The target was the group-specific protein from Bacillus.

Target sequence: MFDPTAYENMKVVIEGAFYDRDLEGEIAVTGRQDIMNLADLSRKFSIEMELKEHMQIRTLKGGMTIEASLENLGSELLQPILNESQAGCSVRIFISFPYQLKQQEIGGLMALLSDIWGEERLIEITSSKVTESRSEAHEFLTNASISFGRLVAEDQLDDLLDMIDYLIRSLEKIHSFLAVSL

Starting binder sequence: MSIEEIFGLFFGLLGPKLGIIIIEYVDDEEEREEMAEKLVTKLQKWFDFWVESQRRSDEYWERYYRR

Predicted starting complex, target first:
């Protein structure tokens, strides 16, 4: 018997692929989370990395998050009595770096990511400045999120592996983008 | 508390919640019992898979700490 849920299978595949790339020297895994929310009975897994070649330069991070809601888990576990279209996980690519971008630079980043991931993907960018009451120093943060507008099922595991390659390419191009813009 | 016991807490909440859904959607008592047995079997296999998955993950971390 294999595994009972898309979430757990996808987590294993994603985590293994990130660690394999780390062992090969291409990336360095910098964090992971596996969360069980007992209040709403949902699961969330995130794994974060940096490109090893550019590690410590610009502090650019990227990773992948998968989530399974109670509805997603129930639709999978209780087939056929629930809507099968709700079986699977939501998947999100995230990218972050500690620099604030101006409006024109956000547009440039949006175009760069759209060229890599396709115009049909939902790409969200936030750029913020944190001012602390006890310091004249400011902290800056830009986050980009790419989502796919649909759940990913167990039969699409190869798509998850392809997303890792696209993520790595995204980080390489963003590194070059930041070098010109800052 | 062990990680296995923590995952068991999640199952302890998830199982009854899904059991209520079986009762709400299925009227036939024999069919309810069949679905409940399938659910328990799936949850047990999920737990077994998760335990092995955590063991492999721990092995990866041990190698990385030694680099």
């Amino acid at each position: 018997m294999f595994d009972p849920t898309a979430y757990e299978n996808m987590k294993v595949v994603i985590e293994g692929a990130f660690y394999d790339r780390d062992l090969e020297g291409e990336i360095a895994v910098t964090g992971r989370q596996d969360i069980m929310n007992l209040a709403d009975l949902s699961r969330k897994f995130s794994i974060e990395m940096e490109l090893k070649e550019h590690m410590q330069i610009r502090t650019l991070k990227g990773g992948m998050t998968i989530e399974a809601s109670l509805e997603n888990l129930g639709s999978e576990l209780l087939q056929p009595i629930l809507n099968e279209s709700q079986a699977g996980c939501s998947v999100r690519i995230f990218i972050s770096f500690p620099y604030q971008l101006k409006q024109q630079e956000i547009g440039g980043l949006m175009a760069l990511l759209s060229d890599i991931w396709g115009e049909e993907r939902l790409i969200e960018i936030t750029s913020s400045k944190v001012t602390e009451s006890r310091s004249e120093a400011h902290e800056f943060l830009t986050n980009a999120s790419i989502s796919f507008g649909r759940l990913v099922a167990e039969d699409q595991l190869d798509d998850l592996l392809d997303m890792i390659d696209y993520l790595i390419r995204s980080l390489e191009k963003i590194h070059s983008f930041l070098a010109v813009s800052l | 508390m062990s990680i296995e016991e923590i995952f068991g807490l999640f199952f302890g909440l998830l199982g009854p919640k899904l059991g209520i859904i079986i009762i709400e959607y299925v009227d036939d008592e024999e069919e309810r019992e069949e679905m409940a047995e399938k659910l328990v079997t799936k949850l047990q296999k999920w737990f077994d898979f998760w335990v092995e998955s955590q063991r492999r993950s721990d092995e990866y971390w041990e190698r990385y700490y030694r680099r």

All structures and outcomes here were computed, so each verdict reflects a predicted interface and no measured affinity.

The first design put glutamate in place of the binder's Phe7, which lay against target Met36, and histidine in place of Tyr64, which met target Asp22 and Leu23. Together they were predicted to be harmful. No reliable pose emerged; a charge beside methionine may have been unfavorable, but the two effects could not be separated.

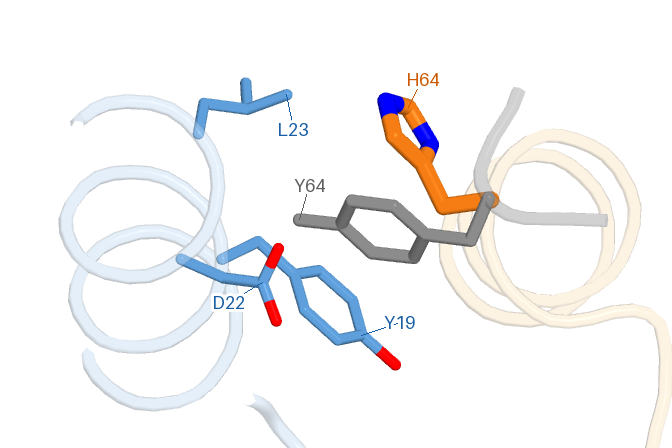
Histidine in place of Tyr64 near target Tyr19, Asp22 and Leu23, with the old side chain gray, the new one orange and target residues blue. These views use one predicted model apiece and draw its polar contacts as dashes; a bond that most other predictions lack is treated as absent in the text.

With the starting sequence still the template, methionine was tried in place of Lys45, which grazed target Pro4. The substitution was predicted to be harmless. Methionine reached target Phe2, a suitable nonpolar partner, but brought no net gain and was not kept.

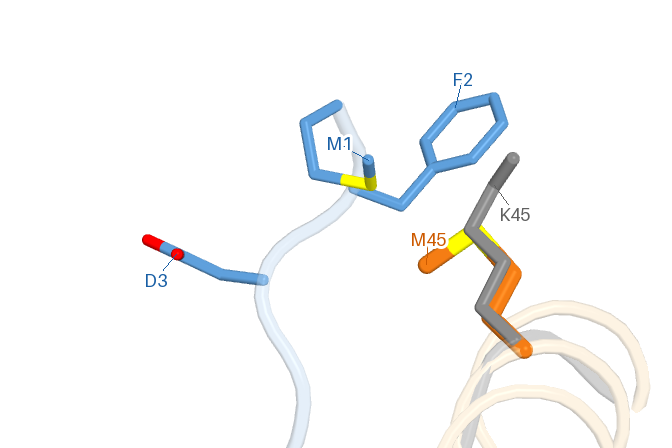
Methionine in place of Lys45, beside target Met1, Phe2 and Asp3.

Next came isoleucine in place of Lys42, which lay along target Leu77 and hydrogen-bonded to its backbone, with leucine in place of Tyr64, the neighbor of target Asp22 and Leu23. Predicted binding was far weaker. The model could not place the binder with confidence. Isoleucine's side chain cannot donate that hydrogen bond, although either substitution might have been responsible.

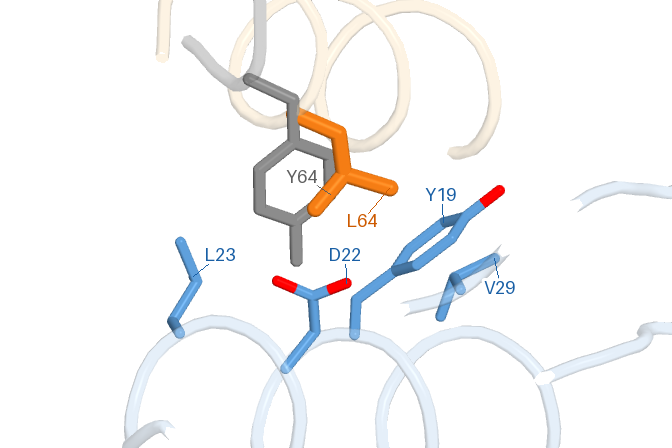
Leucine in place of Tyr64, near target Tyr19, Asp22, Leu23 and Val29.

The binder's Leu14 only brushed target Leu41, Leu70 and Leu77. Glutamate in its place was predicted to be severely damaging. The pose became uncertain, plausibly because a carboxylate among leucines would shed water without finding a polar partner.

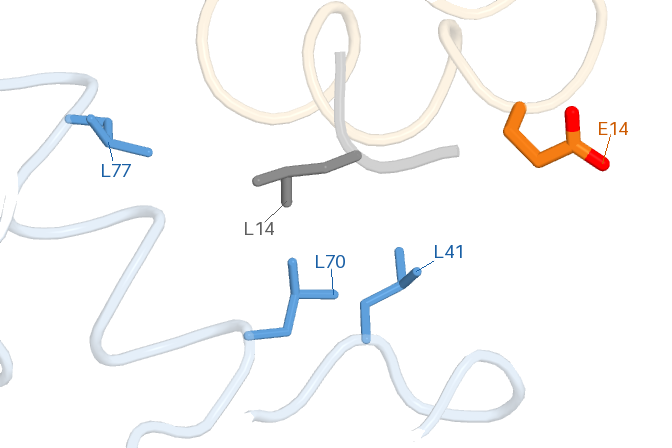
Glutamate in place of Leu14, overlaid on the template's pose, with target Leu41, Leu70 and Leu77.

Isoleucine was then put in place of Leu13, which rested on target Leu38 and Leu41. By the model, this design was much less likely to bind. It had no dependable pose to explain why, though branching close to the backbone may have fitted the helix or the site poorly.

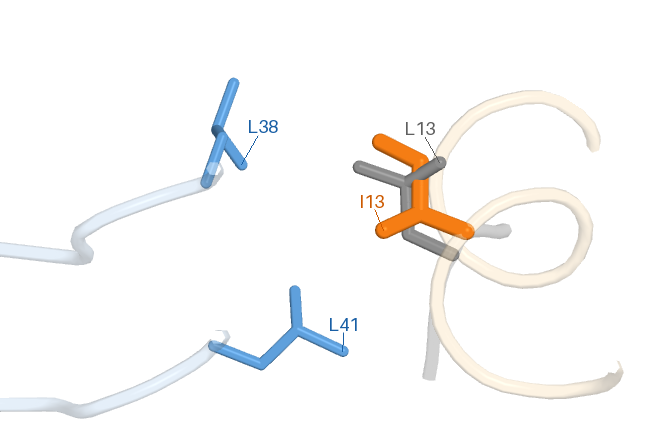
Isoleucine in place of Leu13, beside target Leu38 and Leu41.

The binder's Trp46 covered target Pro4, Thr5, Glu8 and Leu73 and hydrogen-bonded to Glu8. Leucine in its place was predicted to stabilize the complex, and this design became the template. Leucine kept Pro4 and Thr5, exchanging Glu8 and Leu73 for Phe2 and Leu77. Meanwhile, binder Phe10 reached target Leu73 and binder Trp50 reached target Arg43, suggesting that the smaller side chain let its neighbors settle in.

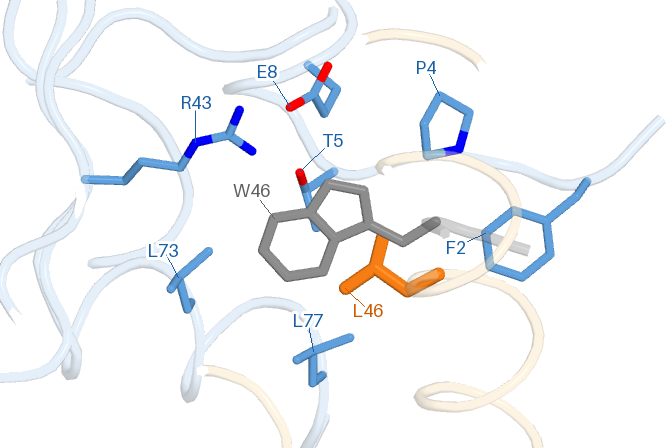
Leucine in place of Trp46, among target Phe2, Pro4, Thr5, Glu8, Leu73 and Leu77.

Leucine was next tested in place of Phe10, which spanned target Met36, Leu38, Leu41 and Leu73. The substitution was predicted to be highly damaging. Leucine held only Met36 and Leu38. Although binder Leu14 took up the other two, the broad ring was apparently needed to fill this hydrophobic patch.

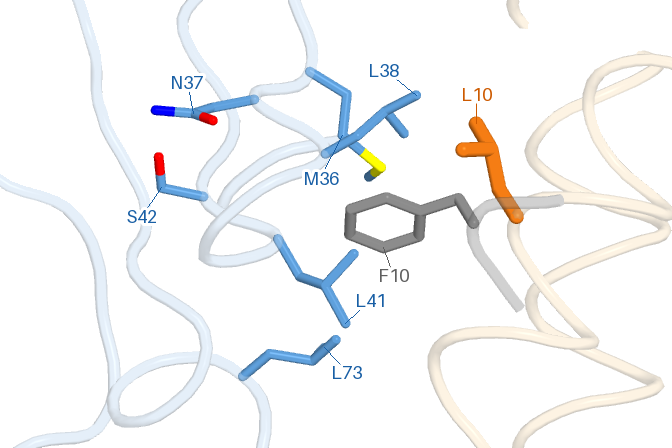
Leucine in place of Phe10, with target Met36, Leu38, Leu41 and Leu73.

The following design had alanine in place of Leu13, which contacted target Leu38 and Leu41, and valine in place of Phe49, which contacted target Phe2, Pro4 and Glu8. Predicted binding was stronger, and both were carried into the new template. Alanine retained Leu41 and valine retained Phe2 and Glu8, while binder Leu9 picked up target Leu38 and binder Tyr65 engaged target Tyr19 and Asp22. Reduced bulk may have reseated the helices, but neither substitution could be credited alone.

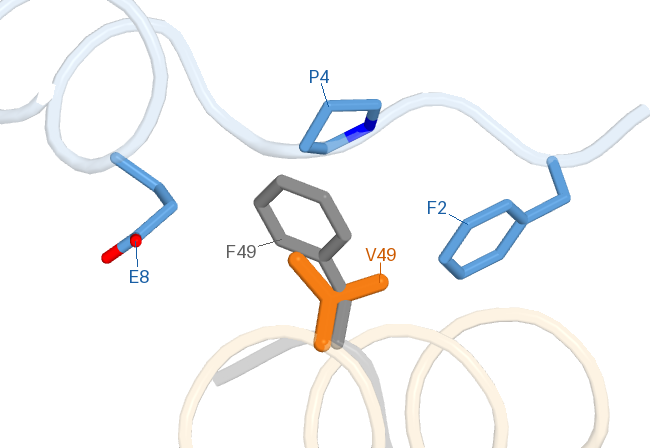
Valine in place of Phe49, beside target Phe2, Pro4 and Glu8.

Isoleucine in place of Phe7, which touched target Met36 and Arg43, was combined with methionine in place of Trp50, which touched target Glu8, Arg43 and Leu73. The pair was predicted to destabilize the complex. Isoleucine lost Arg43, methionine lost Leu73, and binder Gln54 no longer hydrogen-bonded to Arg43. Flat aromatic faces may have suited that arginine better.

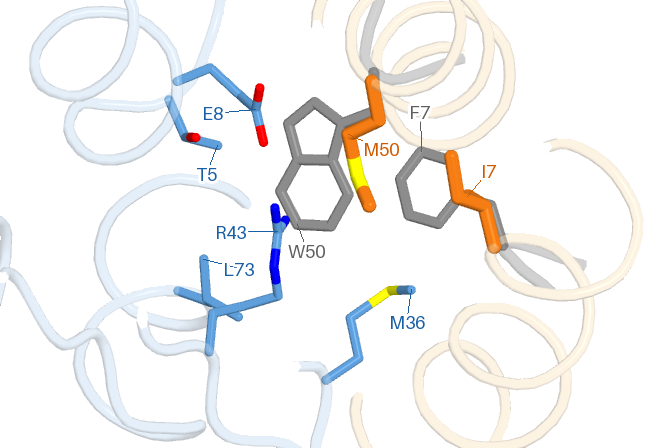
Methionine in place of Trp50 and isoleucine in place of Phe7, with target Glu8, Met36, Arg43 and Leu73.

The binder's Tyr65 sat against target Tyr19, Asp22 and Val29, donating a hydrogen bond to Asp22. With histidine in its place, the design was far less likely to bind, by the model. No convincing pose remained; the shorter ring perhaps could not span these partners.

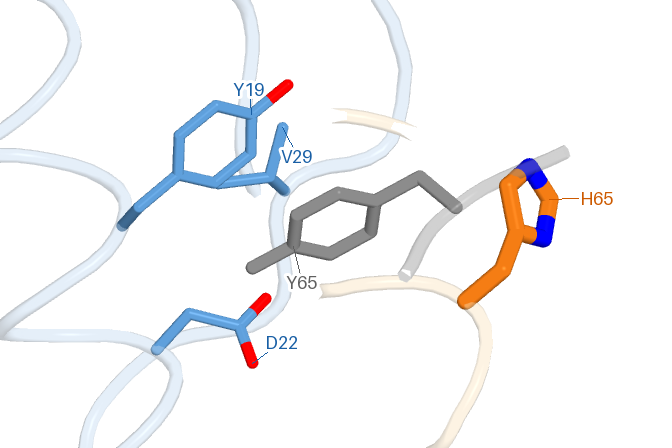
Histidine in place of Tyr65, near target Tyr19, Asp22 and Val29.

Lysine was introduced in place of Tyr25, whose ring leaned on target Ile81 and Leu82. This was predicted to be very harmful. The binder's placement became unreliable, probably because a flexible, charged side chain covered these aliphatic residues poorly.

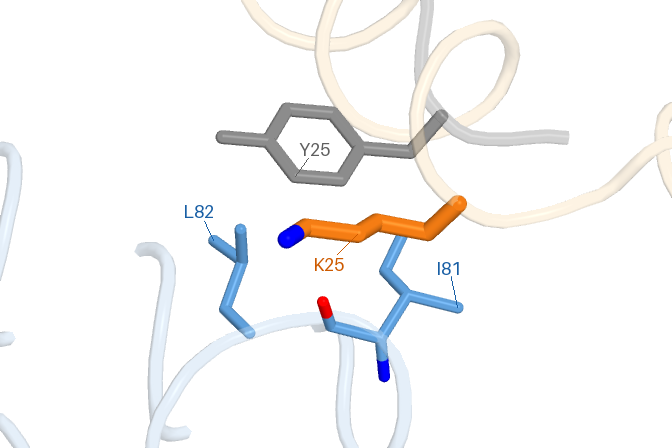
Lysine in place of Tyr25, overlaid on the template's pose, with target Ile81 and Leu82.

Another design joined methionine in place of Trp50, at target Glu8, Arg43 and Leu73, with histidine in place of Tyr65, at target Tyr19, Asp22 and Val29. Predicted binding was weaker. Methionine again missed Leu73, and histidine merely grazed Val29, consistent with insufficient reach. The contacts did not explain why the loss was milder than with histidine alone.

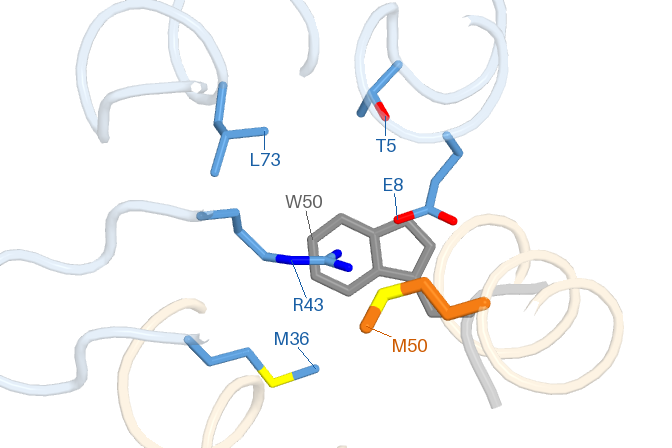
Methionine in place of Trp50, near target Thr5, Glu8, Met36, Arg43 and Leu73.

Isoleucine in place of Lys45, which in this template lay on target Phe2, was paired with tryptophan in place of Arg56, which had no stable target partner. The combination was predicted to destabilize the complex greatly. Isoleucine kept Phe2 and tryptophan met target Glu15, but binder Lys17 left target Leu41 and binder Gln54 lost its hydrogen bond to target Lys11. The added bulk may have shifted the binder, though the cause was not isolated.

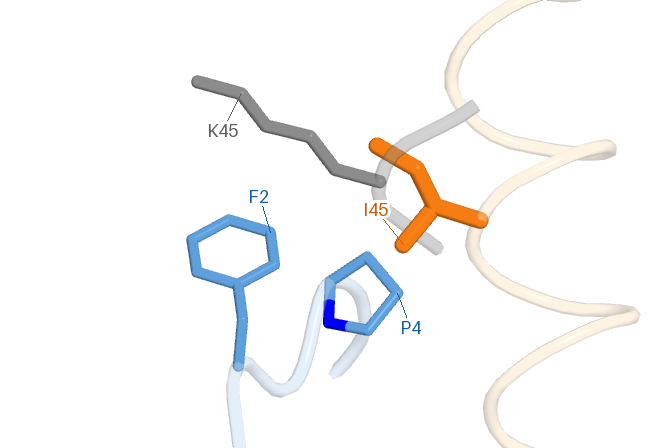
Isoleucine in place of Lys45, beside target Phe2 and Pro4.

Methionine in place of Trp50, the partner of target Glu8, Arg43 and Leu73, was also examined alone. It was predicted to be harmful. Only the Glu8 contact survived, and binder Ile6, Phe7 and Leu9 each lost a contact. Since methionine missed Leu73 in every design containing it, the indole's breadth probably mattered.

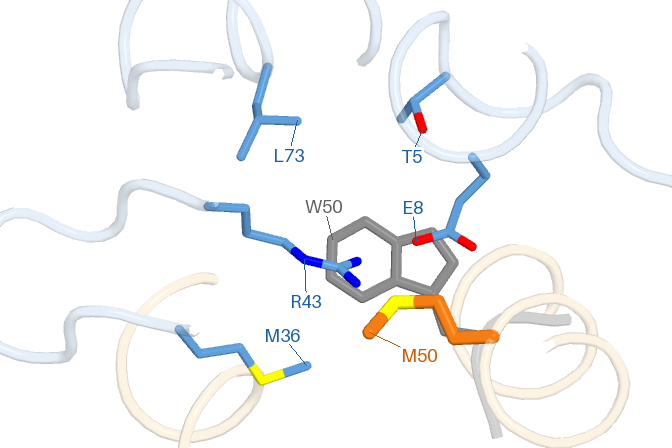
Methionine in place of Trp50, with target Thr5, Glu8, Met36, Arg43 and Leu73.

A further design placed isoleucine in place of Lys45, at target Phe2, and leucine in place of Tyr60, at target Tyr19. Predicted binding was much weaker, and no trustworthy pose was found. Lost aromatic packing could have contributed. So could isoleucine's branching, since both designs with Ile45 fared badly whereas methionine had been tolerated, but Ile45 was never tested alone.

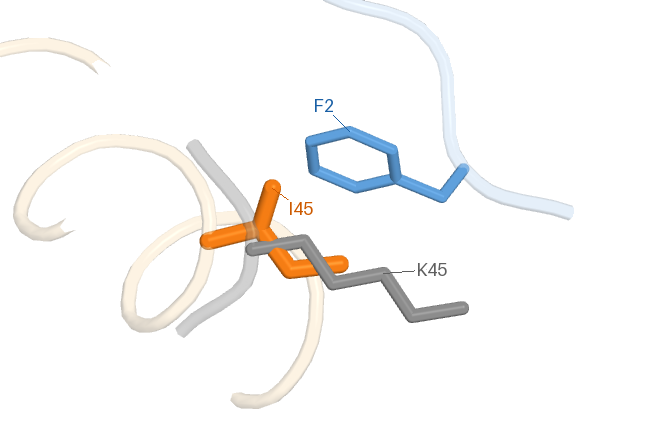
Isoleucine in place of Lys45, overlaid on the template's pose, beside target Phe2.

The best design therefore carried alanine in place of Leu13, leucine in place of Trp46 and valine in place of Phe49. It had a confidently modelled interface and far stronger predicted binding than the starting sequence.

Final binder sequence: MSIEEIFGLFFGALGPKLGIIIIEYVDDEEEREEMAEKLVTKLQKLFDVWVESQRRSDEYWERYYRR

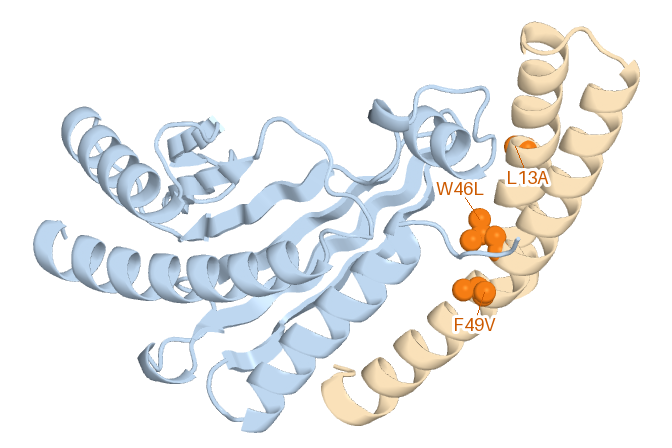
The final complex, with the target pale blue, the binder pale orange and the substituted side chains as orange spheres.

Overall, the predictions favored broad aromatics at four binder positions: Phe10 on the target's Met36, Leu38, Leu41 and Leu73 patch, Tyr25 on Ile81 and Leu82, Trp50 across Glu8, Arg43 and Leu73, and Tyr65 at Tyr19 and Asp22. They preferred leucine to tryptophan at position 46, near target Pro4 and Thr5, and smaller residues at 13 and 49 as a pair. The binder's Lys42, Ser53, Gln54, Ser57 and Asp58 supplied polar contacts, although none was tested singly. The model disfavored shrinking the four aromatics, placing charge at positions 14 or 25, and using isoleucine at 13 or, less certainly, at 45.